Mutating a nanobody against a BrnT family toxin

An arginine on a helix was the most distinctive residue of the site on this bacterial BrnT family toxin, because it hydrogen-bonded to the backbone of the starting nanobody's CDR3 loop. The site also offered hydrophobic side chains on strands and a helix, and polar ones in loops. Every effect reported here came from a structure prediction model's rating of the interface, so structures and outcomes alike were computed, not measured.

Target sequence: MRFIWDENKRQSNLDKHGFDFVDAFQVFEGATLTFEDDRYAYGEQRFITLGLLSGRVVVIAHTEVGDEIRVISMREGTKREQIIFFQSLSN

Starting nanobody: QLQLVESGGGLVQAGGSMRLSCAASRNIGSFQVGWHRQAPGKQRELVAKILVDATNYADSVKGRFTISRDNTKNTVYLQMNSLKVEDTAVYYCAAVHVLSGDDYWGQGTQVTVSS

Structure prediction before any mutation:
Amino acid sequence: MRFIWDENKRQSNLDKHGFDFVDAFQVFEGATLTFEDDRYAYGEQRFITLGLLSGRVVVIAHTEVGDEIRVISMREGTKREQIIFFQSLSN
Amino acid sequence: QLQLVESGGGLVQAGGSMRLSCAASRNIGSFQVGWHRQAPGKQRELVAKILVDATNYADSVKGRFTISRDNTKNTVYLQMNSLKVEDTAVYYCAAVHVLSGDDYWGQGTQVTVSS
């Protein structure tokens, strides 16, 4: 699995949310919940992955082609997103 | 906007089986979809829910009911086996968008289990 991103977006995401895209691989190594983001017509298929980084629930927006993951954003999950993530683990 | 239409309800003998369908007007991959039921004089209760591959069931239906989905048909199913008179209720399909929290409800379908 290969992770790529726009470097300007990596810097702005780190400044805004406090998460660095270089750490995204750690999230994908653990338990995750992934679904398609259908909120907008993006012109490409986009996904949302909920997972853990250093004990925090994080939300990663990304695209996928084959084994390549392009990271678009990375932020802390809202309370509702955290509940949904942990409920998916109790399955 | 999301529209939900339930079907498959009706009259069934105790011990029998029935399959409910919830047809959605668009892709539901980003929704938590569930079945709720309301018996006369009782509060509406969650029966089963599904998000992606994660499922959850009420204790009263575990082992008897199975929720599943077919993404190619935008449809969620509730397979109900070993039905009891206590399962008699109006069954509602509901969907909650994972990101926005917006919720949508169908109009319900009656399930009646006779002894």

Numbering is sequential along each chain and follows no antibody scheme. At the start, the binder's CDR3 met that arginine, R80, along with target F35, D38, R39, I48 and I84. CDR1 engaged target F35 and D38, while CDR2 reached target L33, Q87, S88 and N91. Each design was made from the best design so far and compared with it, and only improvements were carried forward.

Design 1. With G to V at position 29, in CDR1, predicted affinity fell. The glycine had only grazed target F35, and valine did no more, so the contacts did not explain the loss. A branched side chain may have restricted a backbone shape that glycine allowed.

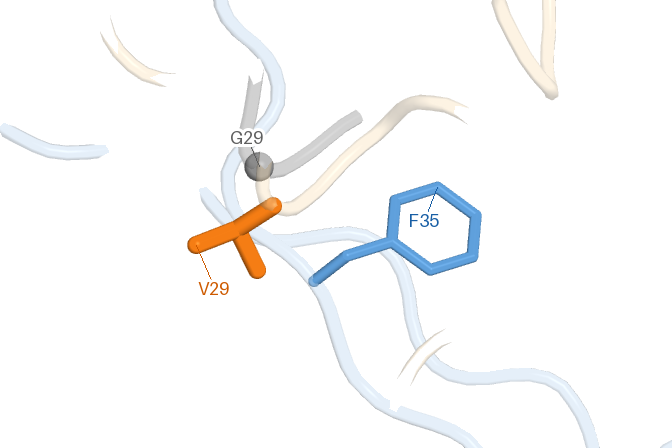
G to V at position 29 is shown near target F35, with the old side chain in gray, the new one in orange and the target's residues in blue. Only one of the repeated predictions is pictured each time, with dashes for its possible hydrogen bonds; some don't hold up in repeat predictions, and the text doesn't count them.

Design 2. Mutating L to K at position 99, in CDR3, made the nanobody far less likely to bind, by the model. The leucine had nestled against target F35, R39 and I48 while its backbone hydrogen-bonded to R80. With lysine, the model could not place the binder reliably. A likely reason was the cost of pushing a charge into largely hydrophobic surroundings next to an arginine.

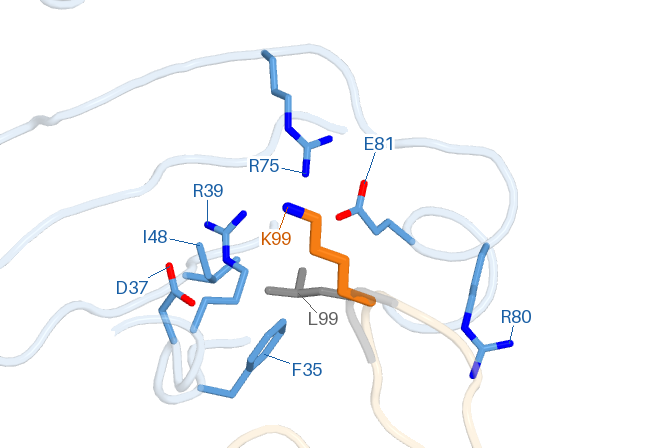
L to K at position 99 is shown with target residues including F35, R39, I48 and R80.

Design 3. Predicted affinity rose sharply with L to I at position 51, in CDR2. Leucine had rested on target L33, whereas isoleucine reached both L33 and I84, and binder N56 gained a hydrogen bond to target S90. The two side chains are isomers, so the benefit probably came from a shape better able to bridge the target's strand and helix. This became the best design so far.

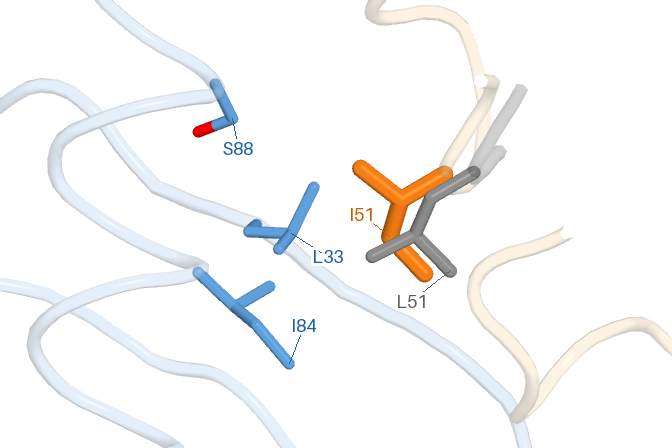
L to I at position 51 is shown with target L33, I84 and S88.

Design 4. The mutation S to G at position 30, in CDR1, left predicted affinity about level and was not kept. Serine had lain against target F35 and hydrogen-bonded to D38, while glycine merely brushed F35 and E36. Binder H97 also lost its hydrogen bond to target D38. These contacts apparently added little, perhaps because water can satisfy the same polar groups.

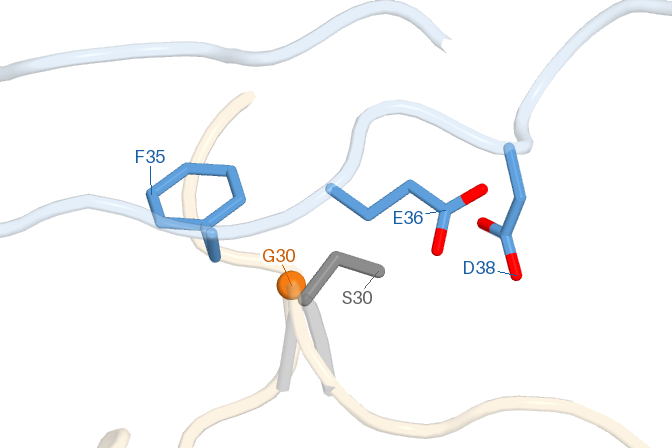
S to G at position 30 is shown with target F35, E36 and D38.

Design 5. After S to G at position 100, in CDR3, predicted affinity fell steeply. Neither residue had much contact with target R80, but the interface shifted elsewhere. Binder V98 lost its backbone hydrogen bond to R80 as binder V96 moved against that arginine. Binder S30 traded its contacts with target F35 and D38 for a hydrogen bond to the E36 backbone. Glycine may have loosened the loop's shape.

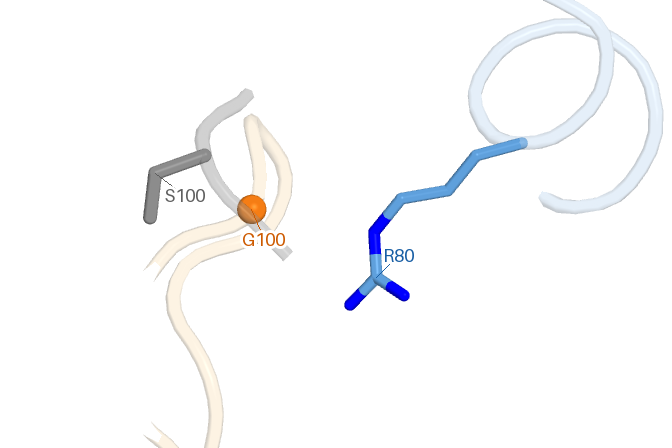
S to G at position 100 is shown beside target R80.

Design 6. The model rated the nanobody more likely to bind with Q to L at position 32, in CDR1. Glutamine had only skimmed target I84 and Q87, whereas leucine settled onto I84. A nonpolar side chain presumably covered that isoleucine better than a polar amide could. The mutation joined I51 in the best design so far.

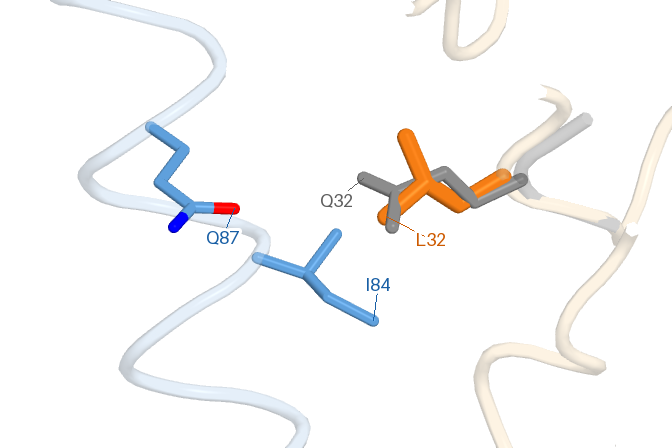
Q to L at position 32 is shown with target I84 and Q87.

Design 7. Predicted affinity fell with N to V at position 56, in CDR2. Asparagine had hydrogen-bonded to target S90 and to the backbone of target Q87. Valine, whose side chain cannot form such bonds, kept only a faint contact with Q87, which suggested that this edge of the site suited a polar partner.

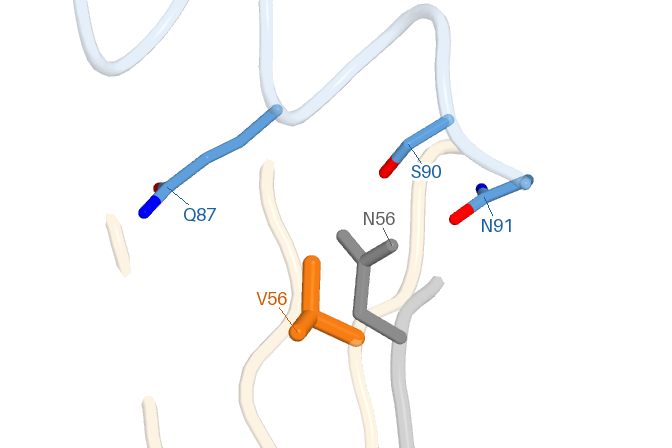
N to V at position 56 is shown with target Q87, S90 and N91.

Design 8. With V to L at position 96, in CDR3, predicted affinity rose. Valine had scarcely reached target R80, but the longer leucine lay against it. Arginine has a hydrocarbon stem and a flat head that nonpolar groups can cover, which may explain the gain. L96 was carried forward with I51 and L32.

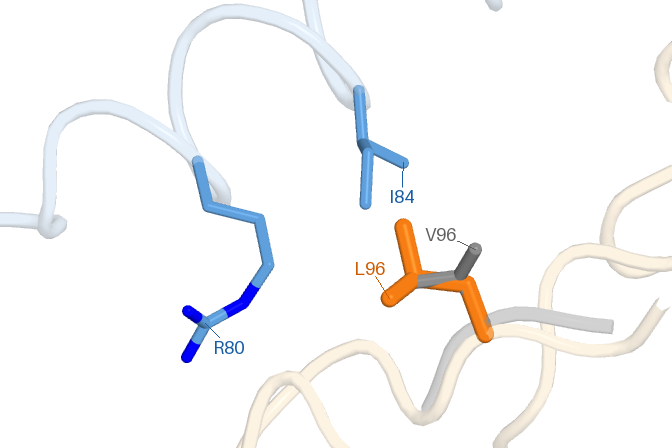
V to L at position 96 is shown with target R80 and I84.

Design 9. Changing V to G at position 52, in CDR2, made binding less likely, by the model. Valine had covered target L33 and F35, and glycine held no consistent contact with the target. The hydrogen bond from binder N56 to target S90 also disappeared. Removing the side chain probably left part of the hydrophobic strand uncovered.

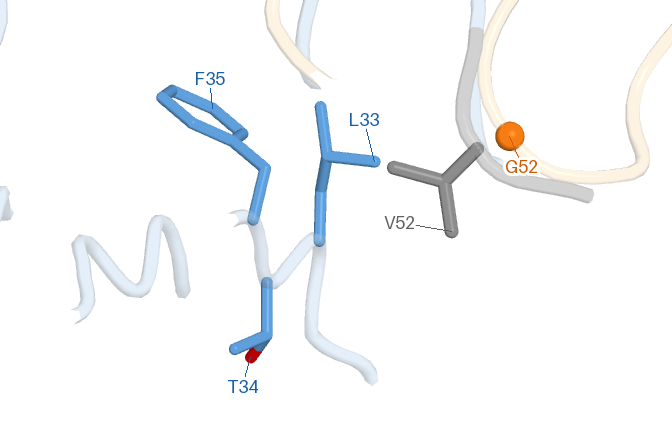
V to G at position 52 is shown with target L33, T34 and F35.

Design 10. The mutation S to G at position 30 recurred, now alongside binder L32 and L96, and predicted affinity again held about steady. Glycine gave up serine's packing with target F35 and hydrogen bond to D38, leaving light contact with F35 and E36. Binder H97 and N56 lost their hydrogen bonds to target D38 and S90, respectively, so those bonds too seemed dispensable. Serine stayed.

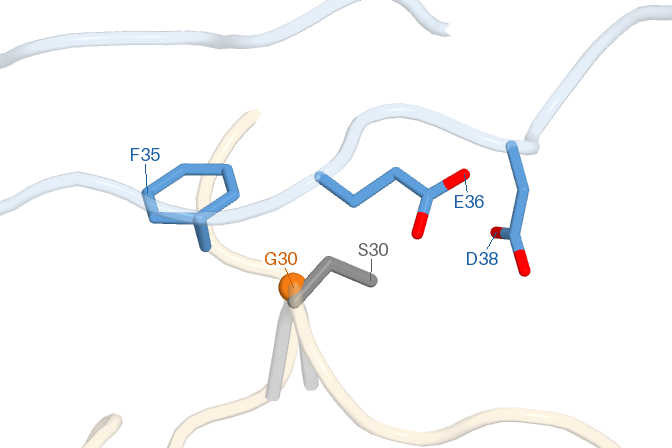
S to G at position 30 is shown near target F35, E36 and D38.

Design 11. A large fall in predicted affinity followed V to Y at position 52. Tyrosine kept valine's contact with target L33 and added a hydrogen bond to the T34 backbone, but no longer sat against F35. Binder L32 also came away from target I84. Together with the glycine result, this suggested a space suited to a compact hydrophobic side chain.

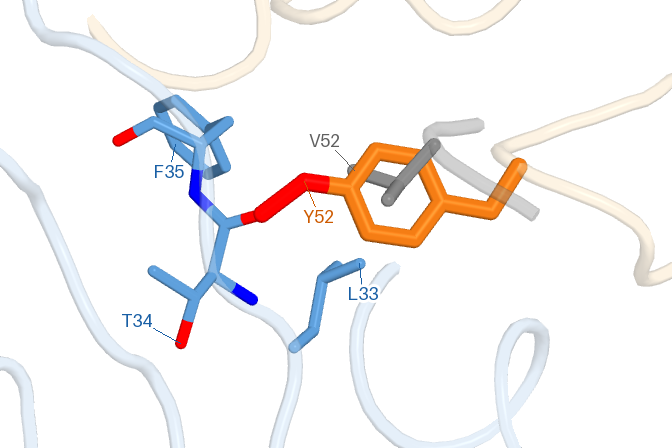
V to Y at position 52 is shown with target L33, T34 and F35.

Design 12. By the model, H to P at position 97, in CDR3, left the nanobody much less likely to bind. Histidine's hydrogen bond to target D38 and packing with R39 gave way to a backbone hydrogen bond to R80. Binder D103 gained a salt bridge with R80, but binder V98 lost its backbone bond there, and target D38 lost its salt bridge with binder R26 and hydrogen bond with binder S30. Proline's rigid ring may have reshaped CDR3 enough to disturb CDR1.

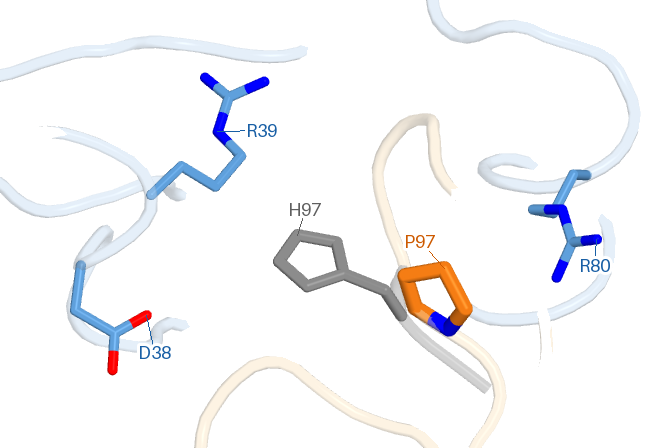
H to P at position 97 is shown with target D38, R39 and R80.

Design 13. Predicted affinity fell sharply with G to K at position 101, in CDR3. Lysine, like glycine, hardly met target R80. The backbone hydrogen bonds to that arginine shifted, however, appearing at binder H97 and S100 and vanishing at L99, and binder V52 slipped off target F35. The added side chain seemed to have rearranged the loop.

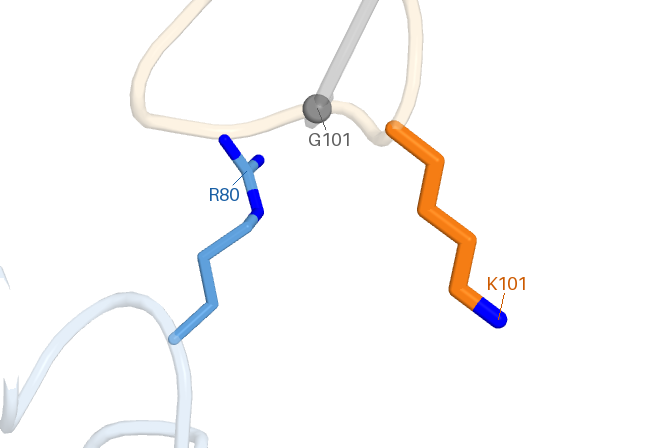
G to K at position 101 is shown beside target R80.

Design 14. Mutating G to H at position 101 made binding far less likely, by the model. Histidine leaned on target R80 as glycine had not, but binder V98 and L99 both lost their backbone hydrogen bonds to it. The new side-chain contact was apparently a poor exchange for the original backbone arrangement.

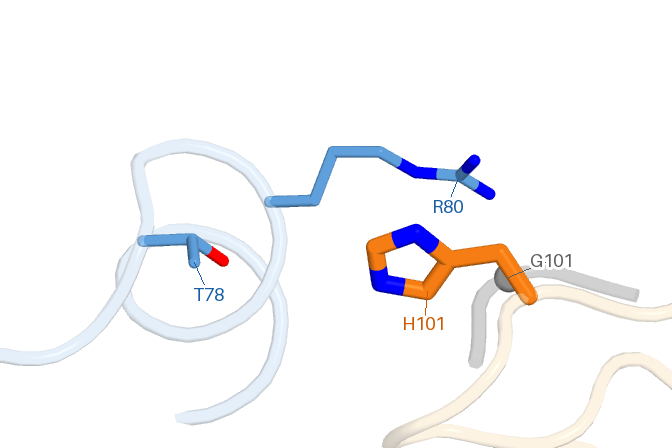
G to H at position 101 is shown with target T78 and R80.

Design 15. With G to D at position 101, predicted affinity fell a long way. Despite its opposite charge, aspartate stayed as marginal to target R80 as glycine had been. Backbone hydrogen bonding to R80 again moved from binder L99 to H97 and S100, and binder L32 lost its packing with target I84. Since acid and base behaved alike, charge was probably not the main problem.

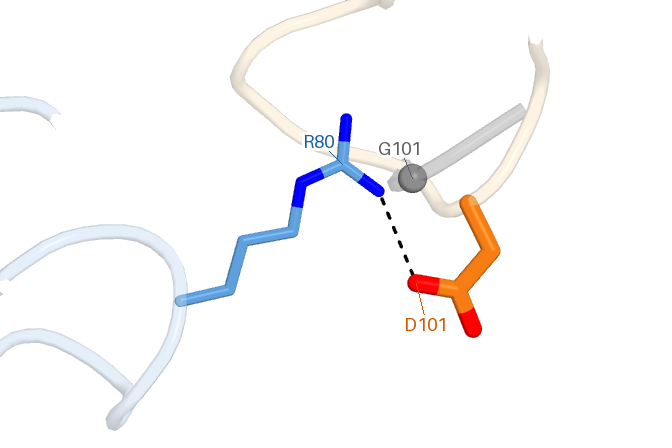
G to D at position 101 is shown beside target R80.

Design 16. The model judged binding much less likely after L to F at position 99. Phenylalanine kept leucine's contacts with target F35, I48 and R80, and exchanged R39 for L50 and E81. Binder I51 gained packing with target F35, while binder S30 swapped its own for a hydrogen bond to the target E36 backbone. Binder L32 and N56 lost their holds on target I84 and S90. The larger ring may have fitted only by displacing the other loops.

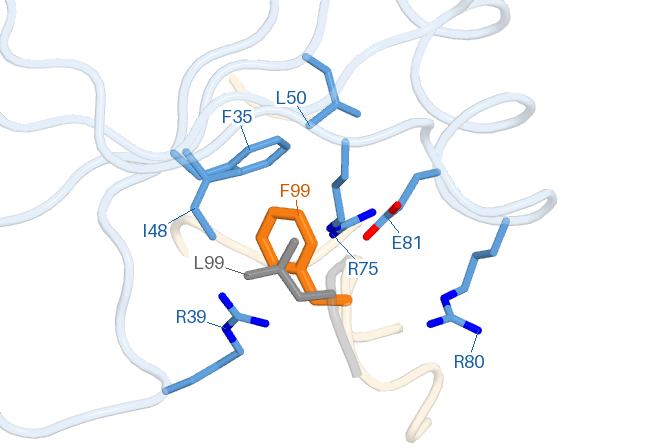
L to F at position 99 is shown with target residues including F35, R39, I48, L50 and E81.

Design 17. Predicted affinity fell heavily with G to R at position 101. Unlike glycine, the new arginine pressed against target R80, bringing like charges close. Binder L99 lost its backbone hydrogen bond to R80, and binder L32 and V52 lost their packing with target I84 and F35. Repulsion may have contributed, but every replacement tried at 101 broke that L99 bond, pointing to a loop shape that depended on glycine.

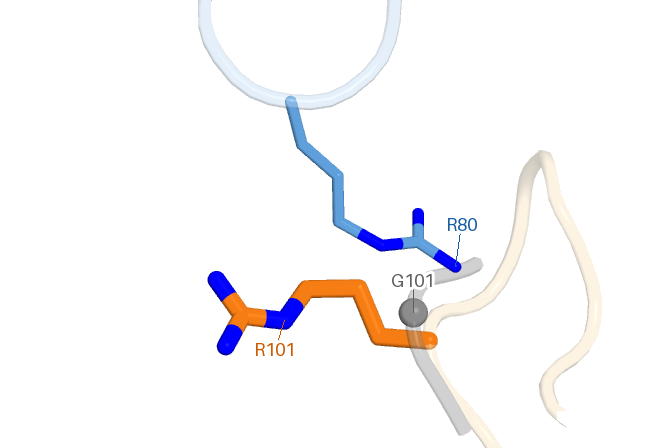
G to R at position 101 is shown beside target R80.

Design 18. Changing L to Y at position 96 made the nanobody far less likely to bind, by the model. Tyrosine lay against target R80, as leucine had, and even added a hydrogen bond to it, so the contacts did not account for the result. If valine was too short here, tyrosine may have been too bulky.

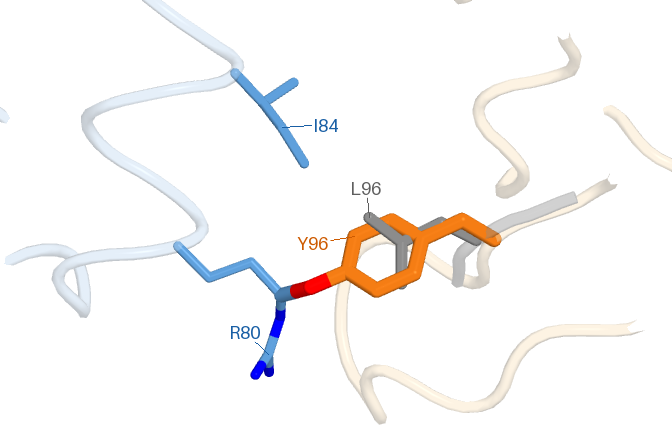
L to Y at position 96 is shown with target R80 and I84.

The best design overall was design 8, which combined L to I at position 51, Q to L at position 32 and V to L at position 96. Its predicted affinity was far above that of the start, and its interface was modelled with confidence.

Final nanobody: QLQLVESGGGLVQAGGSMRLSCAASRNIGSFLVGWHRQAPGKQRELVAKIIVDATNYADSVKGRFTISRDNTKNTVYLQMNSLKVEDTAVYYCAALHVLSGDDYWGQGTQVTVSS

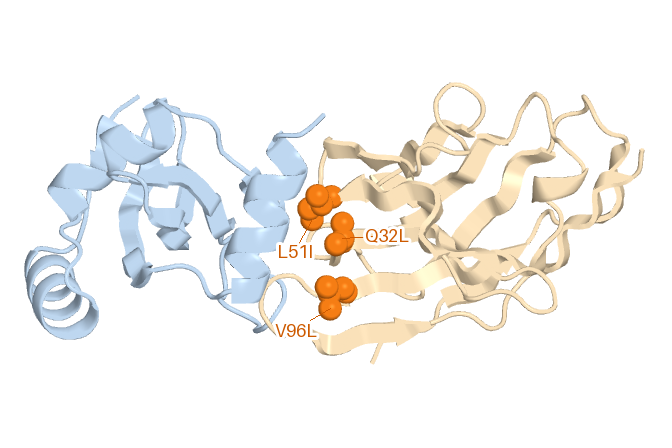
The whole final complex is shown with the target in pale blue, the binder in pale orange and the side chains that differ from the start as orange spheres.

Against this target, the predictions favored aliphatic side chains of well-matched size. Binder I51 bridged target L33 and I84, binder L32 covered target I84, and binder V52 spanned target L33 and F35. In CDR3, L96 lay against target R80, V98 against target F35 and I84, and L99 among target F35, R39 and I48. Aromatic replacements at binder positions 52, 96 and 99 were strongly disfavored, as was lysine at 99, and removing the side chain at 52 carried a smaller cost.

The predictions also favored a CDR3 that presented the backbone of V98 and L99 to target R80. That meant keeping glycine at binder position 101 and serine at 100, and avoiding proline at 97. Elsewhere in the binder, glycine was preferred to valine at 29, and hydrogen-bonding asparagine to valine at 56, while position 30 accepted serine or glycine. Binder R26 and K49 made polar contacts with target D38 and Q87, but were never mutated, so their worth remained untested. Overall, the model favored close hydrophobic fit around an undisturbed CDR3 over extra contacts made by bulky side chains.